Student: How does a minibinder grip a site where greasy helical surfaces sit beside serines, lysines and arginines? The target is a beta-lactamase from Campylobacter rectus.

Target sequence: MKKIIAVCATALNLLCAQINFEGAKAQGDAIVAYKEKQFKDAARLLKTSCDKNIASGCFNLAFLYEEGEGVARDDAKAAKLYDKACYLGSASACNNLSIQYRQGRGVKKDVKKANELAKKACDAGNLRAALLSARHTMAARASKKTTKKRPSFIKNHAIKTIPRAACCLASYTRMV

Starting binder: SPEEIAREISRLLDEVARQVRVLRETRGSFGFSEEARDELWRVLQGLRRAFEEFVRENPDADPAEVERLRRLIEELERLL

Modelled complex:
Amino acid sequence: MKKIIAVCATALNLLCAQINFEGAKAQGDAIVAYKEKQFKDAARLLKTSCDKNIASGCFNLAFLYEEGEGVARDDAKAAKLYDKACYLGSASACNNLSIQYRQGRGVKKDVKKANELAKKACDAGNLRAALLSARHTMAARASKKTTKKRPSFIKNHAIKTIPRAACCLASYTRMV
Amino acid sequence: SPEEIAREISRLLDEVARQVRVLRETRGSFGFSEEARDELWRVLQGLRRAFEEFVRENPDADPAEVERLRRLIEELERLL
């Protein structure tokens, strides 16, 4: 009886991991398709990823619509997909949508909306910086390795986080 | 069976490893995003939980295989 319950718990954790991986796999497969110039396949896979509410899938599909790769170029569709990705927590998508509103590209120009989206991008970036710091602390304990500074991989994204925080402030100031 | 569960954990970790490699090779253009890394991190943490439960439930599991899976999880955590 206890072994049956324990096996069920392991199987449940494994099933949850598999379900969570399917969206990430669809995006990864799209990257491979894109590198092989199979742009229609990349767009189809990214649509699947976005429909499963994977923010990076929506973000990358919006990029394809901006470039007209595998789909007809459509800045209005790109804006809608950036909006969904922004809602799902993508700081990059919030920022790109802000730029579209500032320029009136695919949407009617709206500086107030652009400023709101820039703030949203900044807030999402701050949360992400905190999460990366937590992962770095966990990885450092697991590896037993220490550096004089954070690992360079984390530091490169922390540099983006620091310029992102400064960039958010600069962008917000310039937008006002 | 314990062997089947260990094989499935290993199979999914290999799939995650492949996706980590794809993400790292993108170089900040199409396909790279911090959000994609967070998605893989969440998957990897789910696999770590399944692995830890497997070890707890199977004290007689092959120590070499357990150590191999542990090292793979730790390596992927460092790469992400």
């Amino acid at each position: 009886m206890k072994k049956i319950i324990a096996v069920c718990a392991t199987a449940l954790n494994l099933l949850c991991a598999q379900i969570n991986f399917e969206g990430a796999k669809a995006q990864g497969d799209a990257i491979v398709a894109y590198k092989e110039k199979q742009f229609k396949d990349a767009a189809r896979l990214l649509k699947t990823s976005c429909d499963k509410n994977i923010a990076s899938g929506c973000f990358n599909l919006a990029f394809l619509y901006e470039e007209g790769e595998g789909v007809a170029r459509d800045d209005a569709k790109a804006a809608k997909l950036y909006d969904k990705a922004c809602y799902l927590g993508s700081a990059s998508a919030c920022n790109n949508l802000s730029i579209q509103y500032r320029q009136g590209r695919g949407v009617k120009k709206d500086v107030k909306k652009a400023n709101e989206l820039a703030k949203k991008a900044c807030d999402a970036g701050n949360l992400r910086a905190a999460l990366l710091s937590a992962r770095h602390t966990m990885a450092a304990r697991a590896s037993k390795k220490t550096t004089k500074k954070r690992p360079s991989f984390i530091k490169n994204h922390a540099i983006k986080t620091i310029p992102r925080a400064a960039c958010c402030l600069a962008s917000y100031t310039r937008m006002v | 069976s314990p062997e089947e569960i260990a094989r499935e954990i290993s199979r999914l970790l290999d799939e995650v490893a492949r996706q980590v490699r794809v993400l790292r090779e993108t170089r900040g253009s199409f396909g790279f995003s911090e959000e994609a890394r967070d998605e893989l991190w969440r998957v990897l943490q789910g696999l770590r939980r399944a692995f830890e439960e497997f070890v707890r439930e199977n004290p007689d599991a092959d120590p070499a295989e357990v150590e191999r899976l542990r090292r793979l999880i730790e390596e992927l955590e460092r790469l992400l």

Tutor: The binder lays two helices and their connecting loop across that mixed surface. All structures and binding outcomes here are computed predictions, not measurements.

Student: What happens with the substitutions V22I and E39D?

Tutor: Predicted binding is stronger, and both enter the working design. In the binder's first helix, residue 22 shifts its packing from target Ile31 to Val32. In the second, Asp39 still rests against target Ile54 and adds hydrogen bonds to the side chain and backbone of Ser56. The shorter acid may fit better there, though either substitution could contribute.

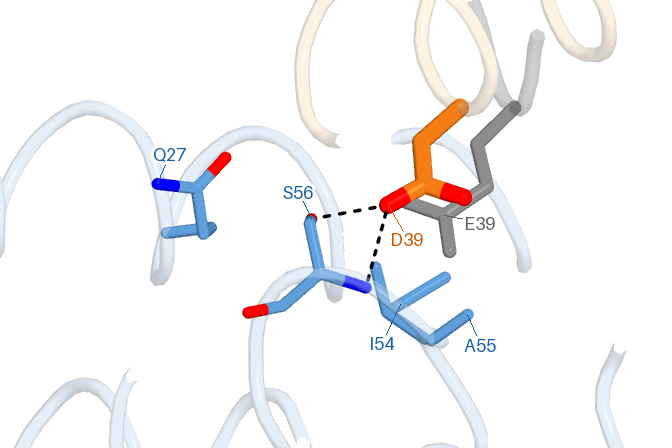
E39D near target Ile54 and Ser56, with the old side chain gray, the new one orange and target residues blue. Only one of the repeated predictions is pictured each time, with dashes for its possible hydrogen bonds; the description keeps to bonds found in a majority of the models.

Student: And L12Q with E15I?

Tutor: The modelled interaction gets weaker, so neither stays. Binder Leu12 and Glu15 lie against target Gln18 and Phe21, respectively. The variant cannot be placed reliably, so it is only a guess that glutamine disrupts the helix's nonpolar face.

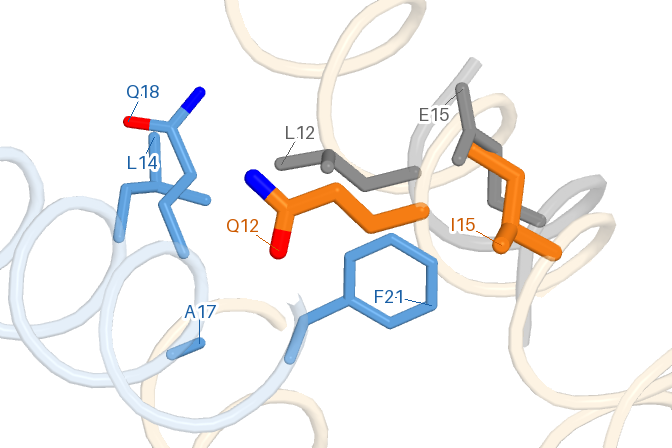
L12Q and E15I beside target Leu14, Ala17, Gln18 and Phe21.

Student: What about A36Q and A50D?

Tutor: They are predicted to destabilize the complex greatly and are dropped. In the second helix, Ala36 grazes target Gln27 and Ser56, while Ala50 nestles against Asn13 and Leu14. A charge beside that leucine could be costly, but there is no trustworthy arrangement of the variant to inspect.

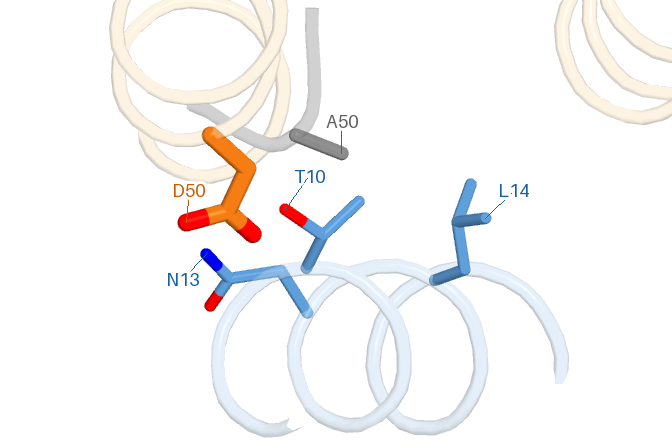
A50D, overlaid on the earlier design's pose, near target Thr10, Asn13 and Leu14.

Student: How do A36T and R49Q fare?

Tutor: The predicted effect is negative, and the working design stands. Beforehand, binder Arg49 only brushes target Asn13, and Ala36 is similarly marginal. The variant's placement is uncertain, and those faint contacts don't explain the loss.

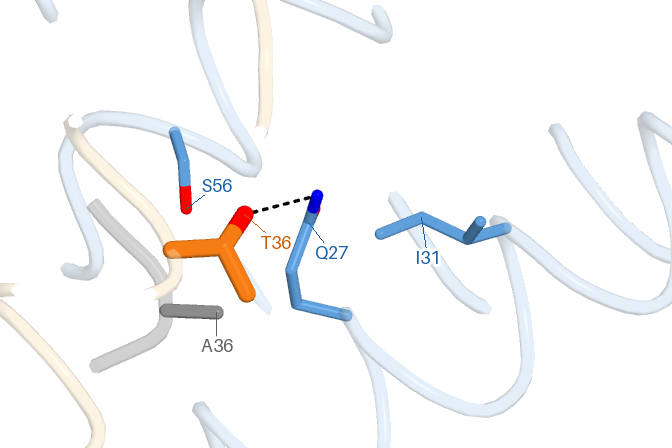
A36T with target Gln27, Ile31 and Ser56.

Student: What comes of E25N and E34K?

Tutor: Predicted binding is essentially unchanged, and the pair is not kept. Binder residue 25 goes from skimming target Lys35 to making a backbone hydrogen bond with it, while binder Phe30 loses target Leu64. Residue 34 has no steady partner in either design, which may be why reversing its charge is tolerated here.

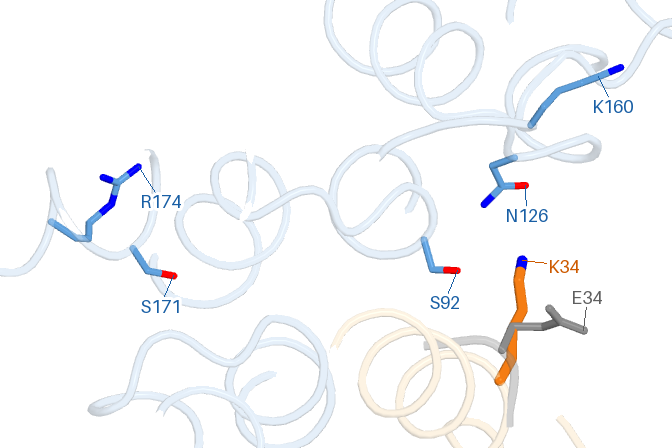
E34K with target Ser92, Asn126 and Lys160.

Student: And F32G together with E53A?

Tutor: The modelled interaction gets much stronger, and both are carried forward. In the loop, Phe32 leans on target Ile31, whereas Gly32 lightly meets Ser56, Phe59 and Asn60. Binder Ala53 keeps target Thr10 and adds Ala9, and neighbouring Phe54 gains a backbone hydrogen bond to Thr10, although binder Phe30 loses target Phe63 and Leu64. Smaller residues may let the binder settle closer, but their contributions can't be separated.

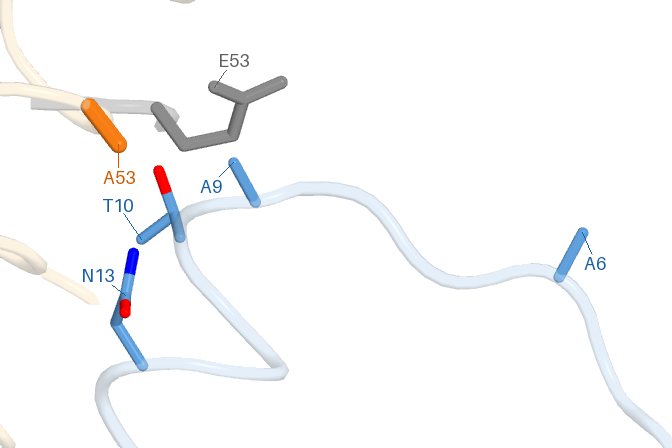
E53A among target Ala6, Ala9, Thr10 and Asn13.

Student: What do I9A and L40Q do?

Tutor: They are predicted to be very harmful and are discarded. Binder Ile9 presses against target Leu14, which alanine hardly reaches. Binder Leu40 grazes target Ala24, and glutamine adds only faint touches with Phe21 and Lys25. Lost nonpolar packing and an amide without a partner are both plausible causes.

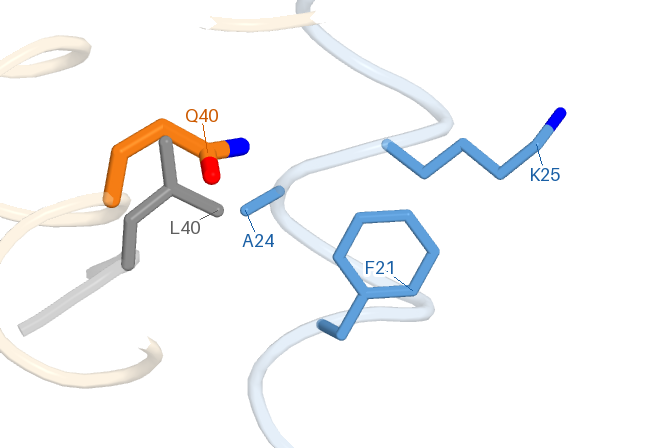
L40Q near target Phe21, Ala24 and Lys25.

Student: How about F30I with A36G?

Tutor: Predicted binding is weaker, so the working design stays. Loop residue 30 retains target Tyr34 and Asn60 but trades Ile31 for Phe63. Gly36 makes the same light contacts as alanine. Losing Ile31 may matter, or glycine may loosen the binder's helix.

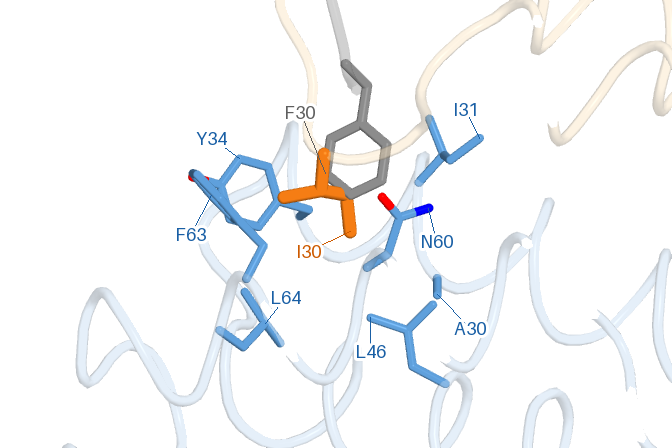
F30I with target Ile31, Tyr34, Asn60 and Phe63.

Student: And the step with S29R and A36L?

Tutor: It is predicted to destabilize the complex and is set aside. Binder residue 29, previously just touching target Lys35, now puts a positive charge beside it. Leu36 reaches target Ala24 and Gln27, while binder Asp39 loses its bond to the Ser56 backbone. Repulsion and that lost bond may outweigh the gains, which include binder Phe30 meeting target Phe63 and binder Asp38 pairing with target Arg135.

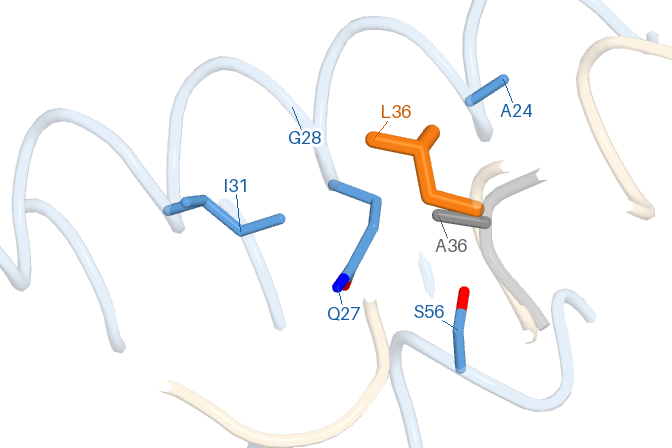
A36L beside target Ala24, Gln27 and Ser56.

Student: What follows from E8F and F54V?

Tutor: The predicted effect is negative, and neither is retained. Binder residue 8 lies against target Leu14 either way. Val54 lacks the backbone hydrogen bond to target Thr10, binder Ala53 and Glu57 lose their interactions with that threonine, and Ala50 loses target Asn13. This suggests that the end of the second helix sits less snugly.

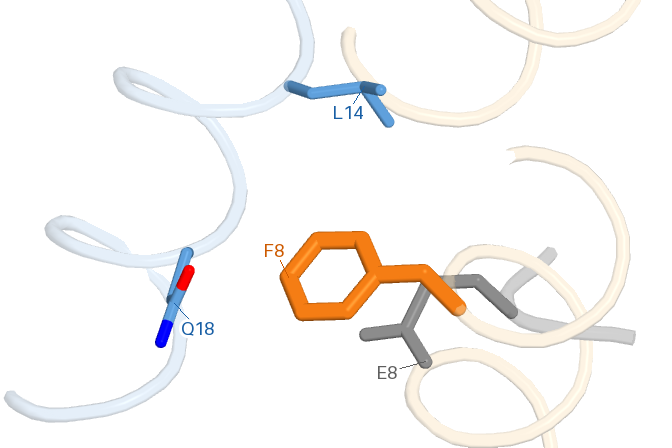
E8F near target Leu14 and Gln18.

Student: What about S29V and F30M?

Tutor: They are predicted to stabilize the complex and join the working design. Where serine scarcely reaches target Lys35, Val29 fits against Ile31, Tyr34 and Lys35. Met30 keeps phenylalanine's partners and adds target Phe63 and Leu64, perhaps because a flexible chain follows this nonpolar surface better than a rigid ring. Binder Asp38 also gains a salt bridge to target Arg135. The credit belongs to the pair.

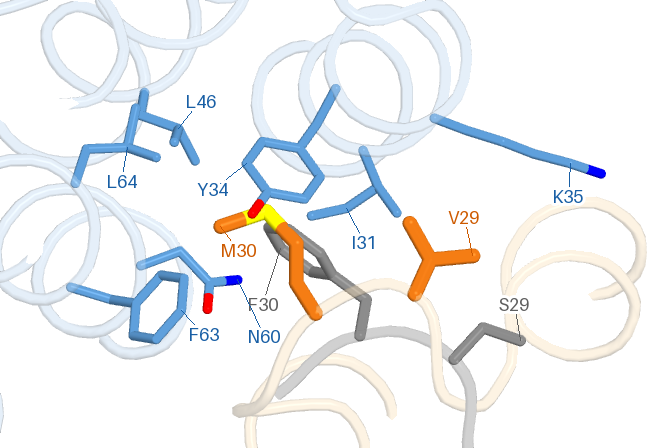
S29V and F30M with target Ile31, Tyr34, Lys35, Asn60, Phe63 and Leu64.

Student: And E8R with R18K?

Tutor: This step is predicted to be helpful, so both stay. Arg8 rests on target Leu14 as glutamate does, and binder residue 18 has no lasting contact before or after. Binder Leu12 gains packing against target Ala17 and Phe21, so the benefit may be indirect; the substituted residues' own contacts don't explain it.

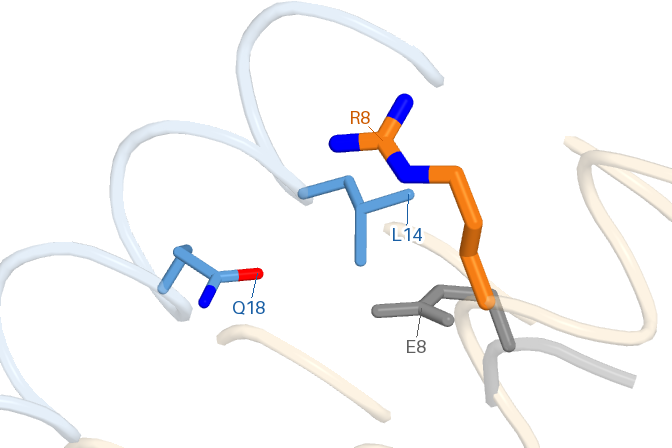
E8R beside target Leu14 and Gln18.

Student: How do E35Q and L40V turn out?

Tutor: The modelled interaction gets weaker, and both are dropped. Binder Glu35 hydrogen-bonds to target Ser90 and to the side chain and backbone of Ser92. Glutamine stays nearby but makes none of those bonds, suggesting that this spot prefers a carboxylate. Val40 still only grazes target Ala24, yet may share responsibility. Binder Leu12, Val29 and Met30 also lose some packing.

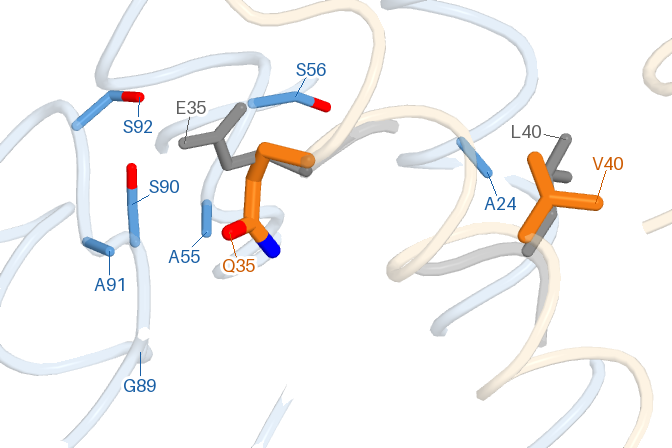
E35Q and L40V with target Ala24, Ser56, Ser90 and Ser92.

Student: What happens with Q19R and E34I?

Tutor: Predicted binding is weaker, leaving the working design unchanged. Arg19 keeps glutamine's contacts with target Phe21 and Lys25 and forms a salt bridge to Asp29, but brings its charge close to that lysine. Binder Glu34 by now has a salt bridge to target Arg128, which isoleucine reduces to packing alone. The new ion pair may not repay those costs.

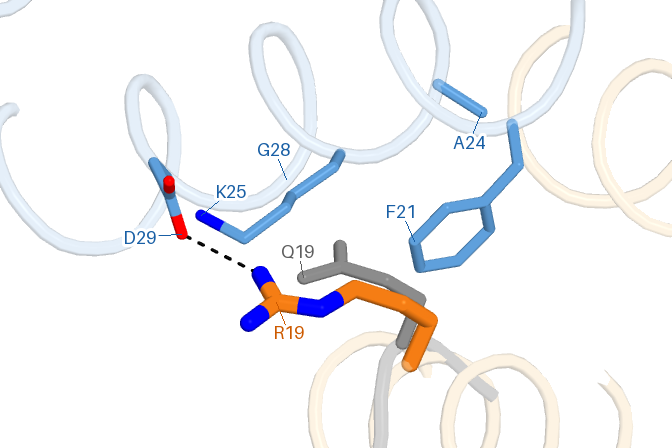
Q19R near target Phe21, Lys25 and Asp29.

Student: And Q19Y with A50L?

Tutor: The predicted effect is strongly negative, so neither is adopted. Tyr19 adds packing with target Gly28 and hydrogen bonds to Lys25 and Asp29, while Leu50 keeps alanine's partners. However, binder Ile9, Ile22 and Val29 lose target Leu14, Gly28 and Tyr34, respectively. The extra bulk may shift the binder, buying local contacts at the expense of the overall fit.

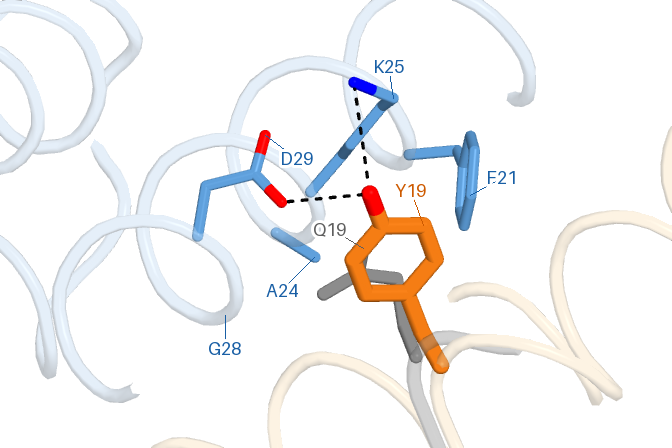
Q19Y with target Phe21, Lys25, Gly28 and Asp29.

Student: Which design comes out best overall?

Tutor: The one carrying E8R, R18K, V22I, S29V, F30M, F32G, E39D and E53A. Its predicted binding is much stronger than the starting binder's, and its interface is modelled with confidence.

Final sequence: SPEEIARRISRLLDEVAKQVRILRETRGVMGGSEEARDDLWRVLQGLRRAFEAFVRENPDADPAEVERLRRLIEELERLL

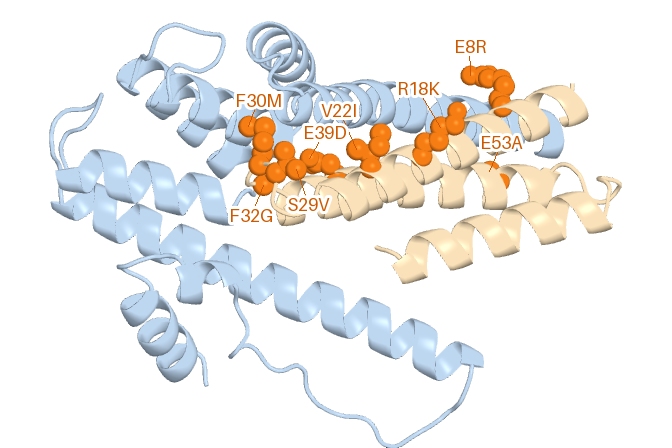
The final complex, with the target pale blue, the binder pale orange and side chains that differ from the start as orange spheres.

Student: So what does this target want from a binder?

Tutor: The predictions favor nonpolar side chains at binder positions 9, 12, 16, 43 and 47, covering target Leu14, Ala17 and Phe21. They also favor Ile22 against target Val32, and a loop with Val29, Met30 and Gly32 at the patch around target Ile31, Tyr34 and Phe63. Acids suit the polar region: binder Glu35 for target Ser90 and Ser92, Asp39 for Ser56, and Glu34 and Asp38 for the Arg128 and Arg135 area. Alanine is favored at binder positions 36, 50 and 53.

They argue against bulk at binder positions 19 and 50, charge at 50, positive charges beside target Lys25 or Lys35, glutamine at binder 12, 35 or 40, and trimming Ile9 or Phe54. Because the substitutions come in pairs, each single-position preference remains an inference.